Biochemist: The target is a helix-turn-helix protein from Bacillaceae, possibly a single domain of it: MKGKRKNRTKLGKWLDQHGIEQQELEQETGVSRNTISRLCNNKTHIPSFPVVQKVIRAVRKVERNAKITDFWDM

The starting nanobody is: QVQLVESGGGLVQAGGSLRLSCAASRYTFDSYIMAWFRRAPGKEREFVAAIDDLDGSTYYADSVKGRFTISRDHAKNTVSLQMNSLRPEDTAVYYCAIIPLLSRSSSEPEFDYWGQGTRVTVSA

The two are predicted to dock like this:
Amino acid sequence: MKGKRKNRTKLGKWLDQHGIEQQELEQETGVSRNTISRLCNNKTHIPSFPVVQKVIRAVRKVERNAKITDFWDM
Amino acid sequence: QVQLVESGGGLVQAGGSLRLSCAASRYTFDSYIMAWFRRAPGKEREFVAAIDDLDGSTYYADSVKGRFTISRDHAKNTVSLQMNSLRPEDTAVYYCAIIPLLSRSSSEPEFDYWGQGTRVTVSA
């Protein structure tokens, strides 16, 4: 059973729902491990647009109609 | 080939307004973001604003939020940047970009399309 944290973000929950490990997202996006961890486990972290771009591109390979606003308030 | 042509730059007094426009040639991307970036002399290019083609959602850098508005005219294939309450630190060359989001095959690099830029100078 994969561990869950109380501070799991919308992106983190999306990964859990799709059975995607944070390591897989790191490999797909080229975003550092520490940044991926913050995106998935820190609800107060606000990503830069270059990071948002890389992540949403990867997410849309799985869920074509995924929106930036599904994961981040803009 | 996608070609992007920016216009609307110029010299403006602090507190003033400008509206930038970016005309795109024909393109056939399934999913993309249209965005504005800027580069001040001696600095790296920085993000300004973006609009997602899928749903029209917008994203702004903190430094411009509340002062700049990105918009899209899908019929004319243009994106615009309304810049209000301009400050000297907004002085830069502004670039329009199309950032394709849908990747068709594994491992191919994303190829972003950039315009040549339009200069904005904000005097004190």
């Amino acid at each position: 059973m994969k561990g869950k944290r109380k501070n799991r973000t919308k992106l983190g929950k999306w990964l859990d729902q799709h059975g995607i490990e944070q390591q897989e997202l790191e490999q797909e996006t080229g975003v550092s491990r520490n940044t991926i961890s913050r995106l998935c486990n820190n609800k107060t972290h606000i990503p830069s647009f270059p990071v948002v771009q890389k992540v949403i591109r990867a997410v849309r390979k799985v869920e074509r109609n995924a929106k930036i606003t599904d994961f981040w308030d803009m | 080939q996608v070609q992007l042509v920016e216009s609307g730059g110029g010299l403006v007094q602090a507190g003033g307004s400008l509206r930038l426009s970016c005309a795109a040639s024909r393109y056939t991307f399934d999913s993309y973001i249209m965005a504005w970036f800027r580069r001040a002399p001696g600095k790296e290019r920085e993000f300004v604003a973006a609009i997602d083609d899928l749903d029209g959602s917008t994203y702004y850098a903190d430094s411009v939020k509340g002062r700049f508005t990105i918009s899209r005219d899908h019929a004319k294939n243009t994106v615009s940047l309304q810049m209000n309450s301009l400050r000297p630190e907004d002085t830069a060359v502004y670039y329009c970009a199309i950032i394709p989001l849908l990747s068709r095959s594994s491992s191919e690099p994303e190829f972003d399309y950039w315009g040549q830029g339009t200069r904005v100078t904000v005097s004190a």

All structures and binding changes here are computed by a model that scores predicted interfaces, rather than measured.

What does the first step, Pro100→Gln + Phe111→Gln in the binder's CDR3, do?

Structural biologist: It is predicted to strengthen binding greatly, and becomes the working design. Position 100 keeps its backbone hydrogen bond to target Arg57, which Gln111 now grazes. Binder Phe47 gains packing on target Pro50, and binder Leu102 on target Arg60 and Lys61, perhaps because the loop settles differently.

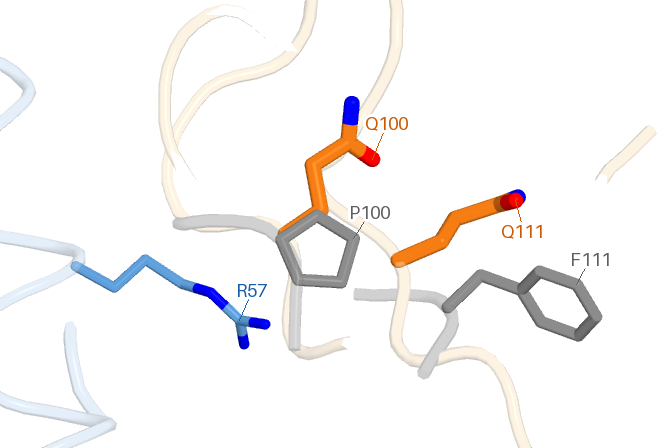
Pro100→Gln + Phe111→Gln beside target Arg57, with old side chains gray, new ones orange and target residues blue. Throughout, dashed lines are the polar contacts of just the one model drawn; the text follows the consensus of the predictions, so the two can differ.

Biochemist: And Ser31→Asn + Ala35→Gln + Gln111→Arg?

Structural biologist: Predicted affinity is higher, so these carry forward. In CDR1, Asn31 keeps serine's hydrogen bond to target Arg60 and adds one to the Arg64 backbone. Gln35 reaches where alanine did not, meeting target Phe49 and hydrogen-bonding to Gln53. Arg111 still only grazes the target.

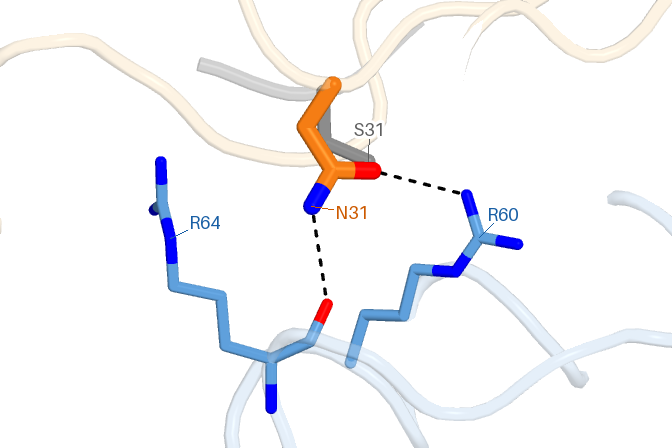
Ser31→Asn with target Arg60 and Arg64.

Biochemist: What about Asn31→Asp + Asp112→Ser?

Structural biologist: That is far inferior by the score, with no reliable binding arrangement. Losing Asp112's salt bridge to target Arg57 may contribute, as may disturbing Asn31's hydrogen bonds.

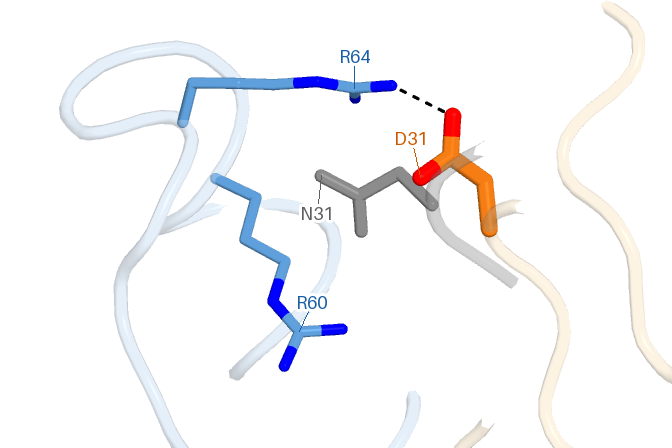
Asn31→Asp with target Arg60 and Arg64.

Biochemist: Asp55→Ser + Ile99→Thr + Gln100→Tyr?

Structural biologist: Binding is predicted to weaken sharply. In the working design, Asp55 skims target Lys67 and Thr69, Ile99 rests against target Gln53, and Gln100's backbone bonds to target Arg57. The variant's placement is too uncertain to show what changes.

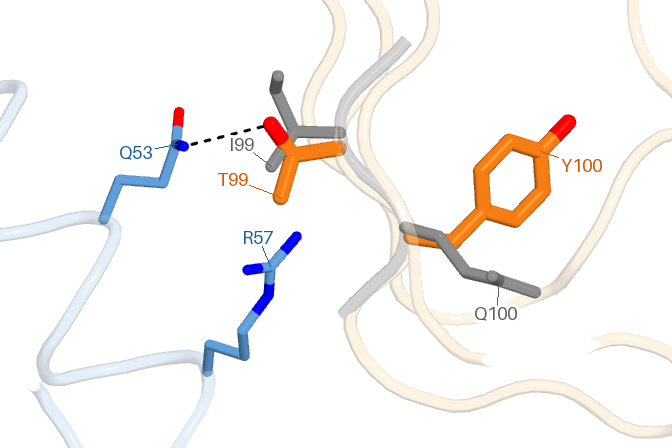
Ile99→Thr + Gln100→Tyr near target Gln53 and Arg57.

Biochemist: How does Asp30→Gln + Asn31→Glu + Gln35→His fare?

Structural biologist: Predicted affinity is much lower. Glu31 takes over Asp30's salt bridge to target Arg64 but forfeits asparagine's hydrogen bonds. His35 stays against target Phe49 without bonding to Gln53, and CDR3 loses some packing. Relocating the salt bridge apparently cannot cover those losses.

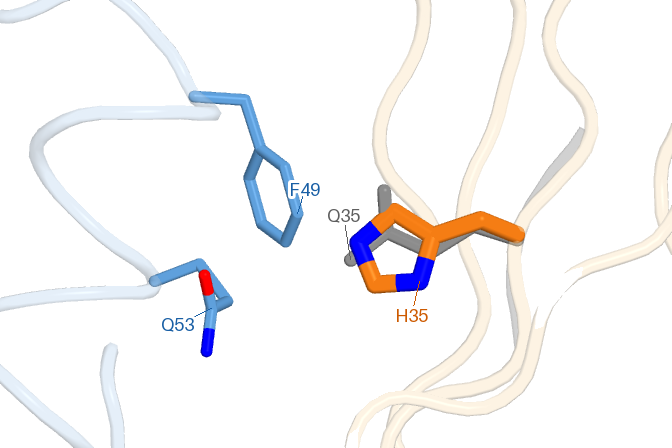
Gln35→His beside target Phe49 and Gln53.

Biochemist: And Asp30→Ser + Leu102→Gly + Glu110→Pro?

Structural biologist: This step is predicted to be damaging. Removing the acids eliminates salt bridges to target Arg64 and Lys61, while glycine has no side chain to replace leucine against target Arg60, Lys61 and Arg64.

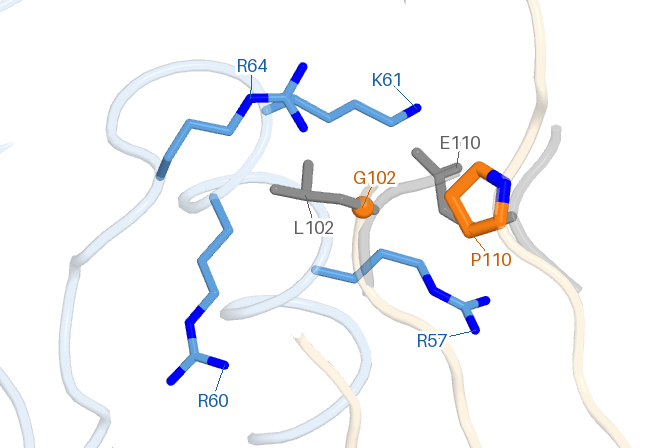
Leu102→Gly + Glu110→Pro with target Arg57, Arg60, Lys61 and Arg64.

Biochemist: What happens with Gln35→Ile + Gln100→Tyr + Leu102→Asp?

Structural biologist: It is far inferior by the score. Hydrogen bonds to target Gln53 and Arg57 disappear, and the new residues make only glancing contact. Aspartate forms no salt bridge despite the nearby target arginines, so opposite charge alone seems insufficient.

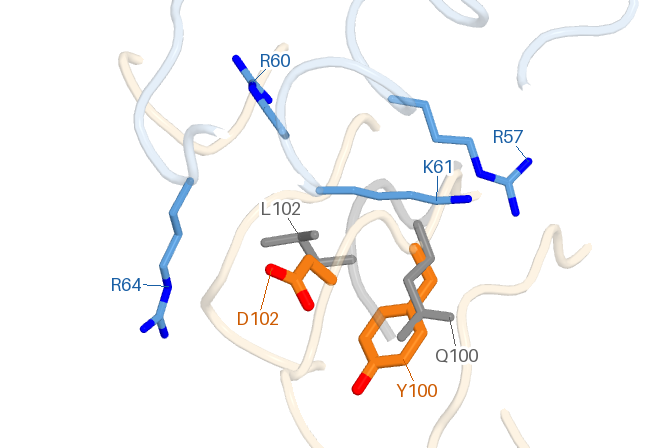
Leu102→Asp + Gln100→Tyr with target Arg57, Arg60, Lys61 and Arg64.

Biochemist: Tyr59→Arg + Leu101→Ile + Leu102→Ala?

Structural biologist: These are predicted to be very damaging, and no dependable complex emerges. Tyr59 in CDR2 ordinarily covers target Phe49, Ile68 and Met74, a hydrophobic patch that probably suits a charged arginine poorly. Both leucines also supply packing, so blame cannot be assigned.

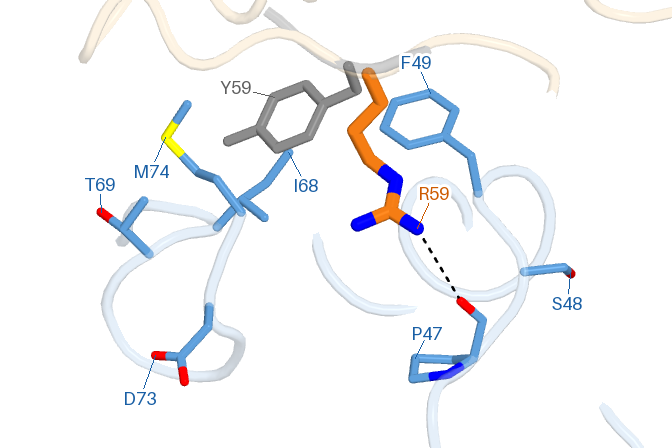
Tyr59→Arg among target residues including Phe49, Ile68 and Met74.

Biochemist: What of Gln35→Ser + Asp52→Met + Gln100→Trp?

Structural biologist: Predicted affinity is far lower, with the geometry unresolved. Methionine cannot reproduce Asp52's salt bridge to target Arg60, and serine is probably too short to reach target Gln53.

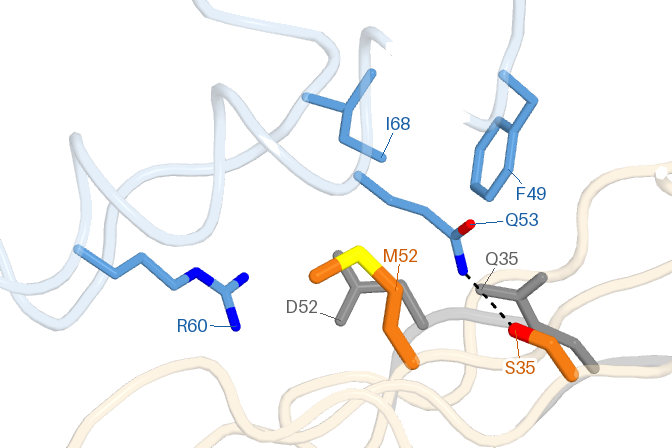
Asp52→Met + Gln35→Ser with target Phe49, Gln53, Arg60 and Ile68.

Biochemist: And Leu54→Arg + Gln100→Pro + Ser106→Gly?

Structural biologist: They are predicted to weaken binding greatly, and the binder cannot be placed reliably. Leu54 lies against target Arg60, Asn65 and Lys67, where another positive charge might be repelled. Restoring proline could also undo part of the earlier gain.

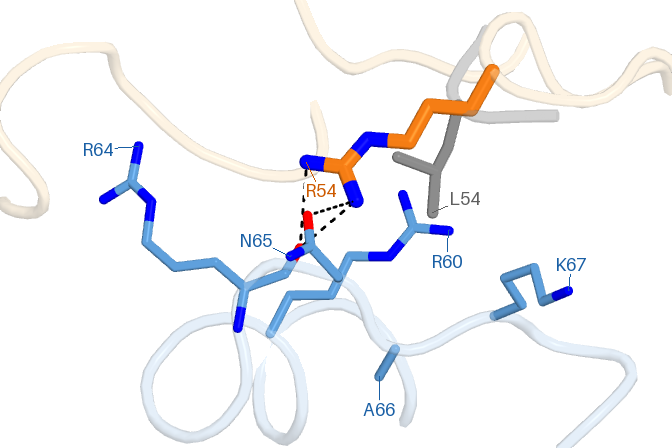
Leu54→Arg near target Arg60, Arg64, Asn65, Ala66 and Lys67.

Biochemist: Ile33→Pro + Tyr59→Val + Arg111→Asn?

Structural biologist: By the score, that is much inferior, without a trustworthy structure. Ile33 and Tyr59 both contact target Phe49 in the working design. Proline may distort the backbone, and valine offers less surface than tyrosine.

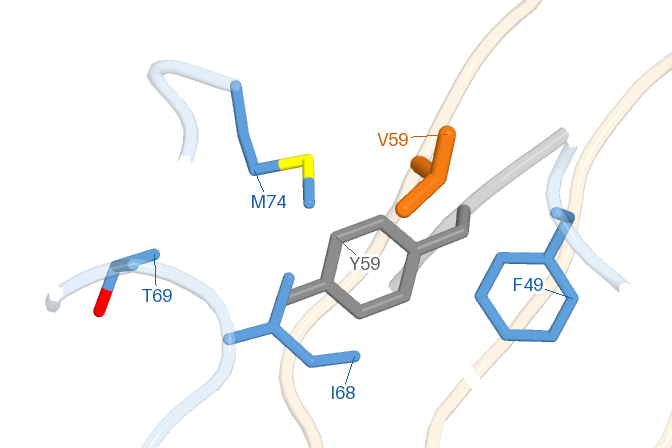
Tyr59→Val with target Phe49, Ile68, Thr69 and Met74.

Biochemist: What about Ile99→Asn + Leu102→Ala + Ser106→Gly?

Structural biologist: The combination is predicted to be advantageous and becomes the working design. Asn99 still rests on target Gln53, Ala102 trades leucine's packing for a backbone hydrogen bond to target Arg64, and position 106 stays off the interface. Binder Ile33, Phe37 and Leu101 gain packing on target Gln53, Pro50 and Arg64, respectively. That apparently outweighs losing binder Asp30's salt bridge and Asn31's hydrogen bonds.

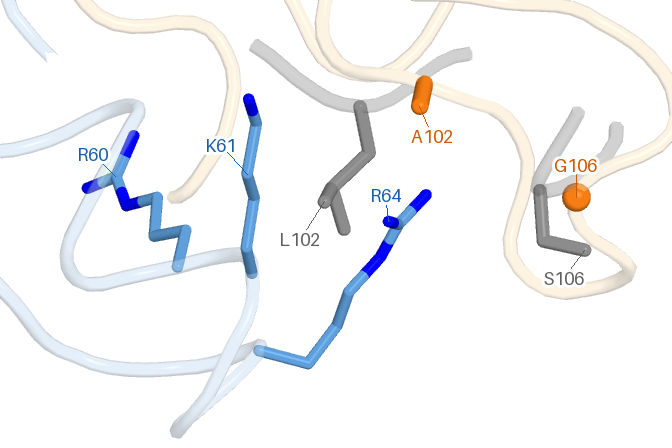
Leu102→Ala + Ser106→Gly with target Arg60, Lys61 and Arg64.

Biochemist: How does Ala50→Tyr + Tyr59→Trp + Ala102→Asp compare?

Structural biologist: Predicted binding is much weaker, and the new contacts are uncertain. Binder positions 50 and 59 both adjoin target Phe49, so enlarging them together may crowd it.

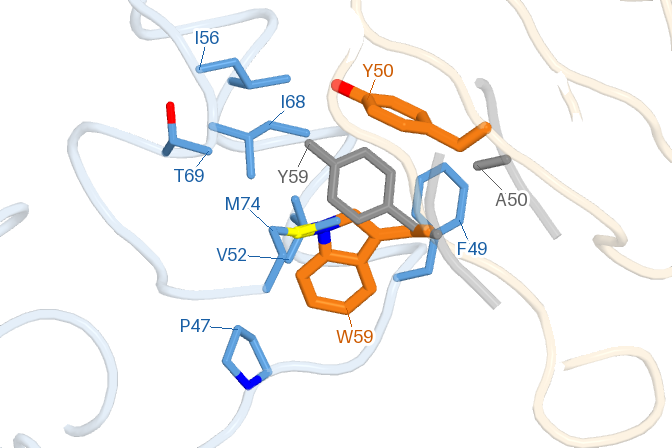
Tyr59→Trp + Ala50→Tyr among target residues including Phe49, Ile68 and Met74.

Biochemist: Asn99→Thr + Leu101→Tyr + Arg104→Ala?

Structural biologist: This is far inferior by the score. Thr99 and Tyr101 both hydrogen-bond to target Gln53, and some CDR1 bonds return, but binder Ile33, Phe37 and Leu54 lose packing. The contacts do not readily explain so large a drop.

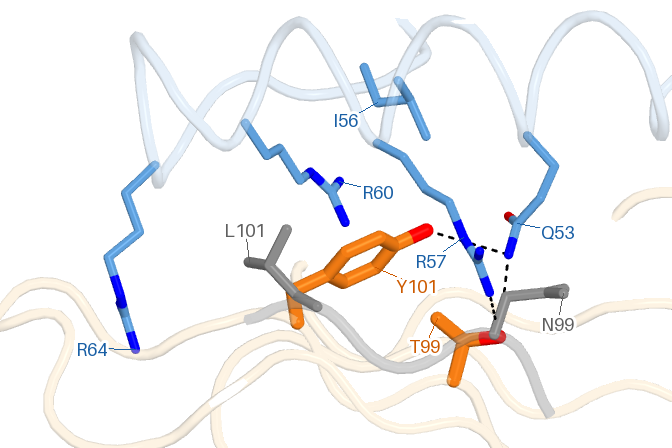
Leu101→Tyr + Asn99→Thr with target Gln53, Ile56, Arg57, Arg60 and Arg64.

Biochemist: And Asn99→Ile + Arg104→Ser + Glu110→Pro?

Structural biologist: Predicted affinity is lower. Ser104 removes a positive charge near target Arg64, and CDR1 regains polar bonds. However, proline sacrifices Glu110's salt bridges to target Arg57 and Lys61, and the packing recently gained by binder Ile33, Phe37 and Leu101 disappears, which may cost more.

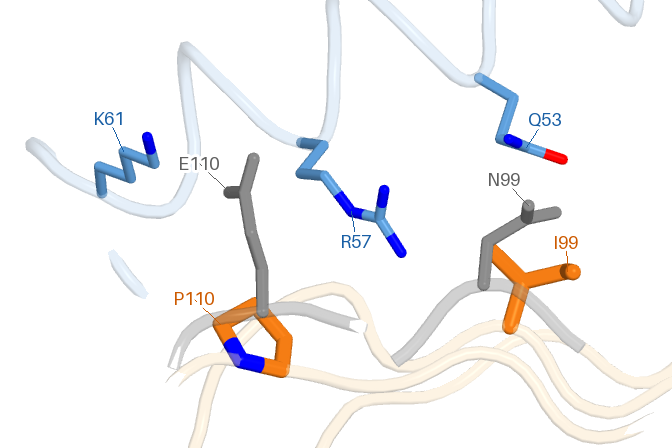
Glu110→Pro + Asn99→Ile with target Gln53, Arg57 and Lys61.

Biochemist: What does Gln35→Phe + Ala50→Trp + Gln100→Glu do?

Structural biologist: It is predicted to be severely damaging and yields no convincing arrangement. Gln35 and Ala50 already touch target Phe49, so there may be no room for large rings.

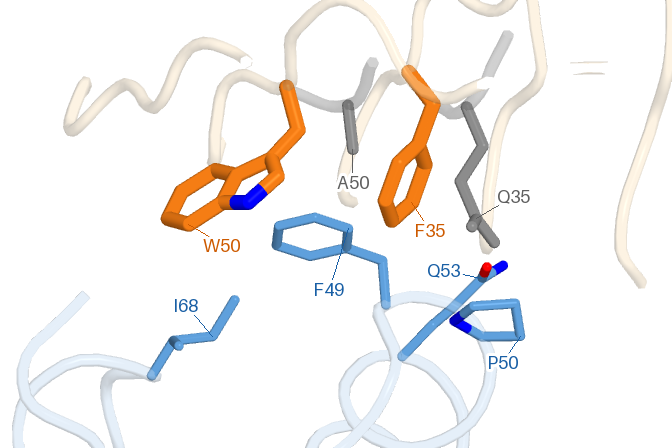
Gln35→Phe + Ala50→Trp with target Phe49, Pro50, Gln53 and Ile68.

Biochemist: Asn99→Thr + Ala102→Trp + Ser103→Glu?

Structural biologist: Binding is predicted to weaken greatly. Thr99 stays against target Gln53, but Trp102 loses the backbone hydrogen bond to target Arg64, and Glu103 finds no lasting partner. Binder Leu101 also leaves that arginine, suggesting a displaced loop.

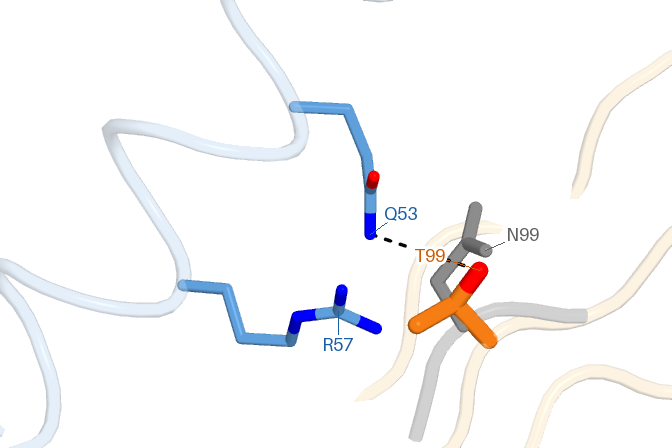
Asn99→Thr beside target Gln53 and Arg57.

Biochemist: Which design is best overall?

Structural biologist: The one carrying Ser31→Asn + Ala35→Gln + Ile99→Asn + Pro100→Gln + Leu102→Ala + Ser106→Gly + Phe111→Arg. It is far superior to the start by the score, with a confidently predicted interface: QVQLVESGGGLVQAGGSLRLSCAASRYTFDNYIMQWFRRAPGKEREFVAAIDDLDGSTYYADSVKGRFTISRDHAKNTVSLQMNSLRPEDTAVYYCAINQLASRSGSEPERDYWGQGTRVTVSA

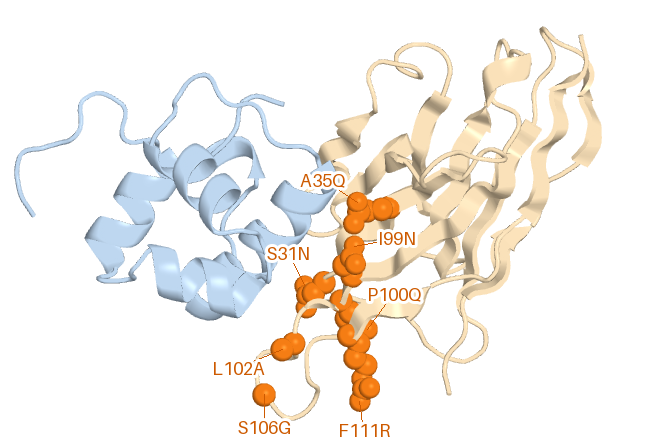
The final complex, with the target pale blue, the binder pale orange and side chains that differ from the start as orange spheres.

Biochemist: So what does this target want from a binder?

Structural biologist: Substitutions always come in groups here, so individual preferences are inferences. Around target Phe49 and Pro50, the predictions favor a snug, mostly hydrophobic binder surface: Ile33, aromatic Phe37, Phe47 and Tyr59, small Ala50 and the long, neutral Gln35.

For target Arg57, Arg60 and Lys61, they favor acids placed to form salt bridges, namely binder Asp52, Glu110 and Asp112, with Leu54 and Leu101 packing alongside. In CDR3, Gln100 and Ala102 supply backbone hydrogen bonds, though alanine appears in a gain only together with Asn99 and Gly106.

The predictions disfavor combinations that remove those acids, replace Tyr59, Gln35 or Gln100, or introduce large rings at 50, arginine at 54, threonine at 99, or aspartate or tryptophan at 102.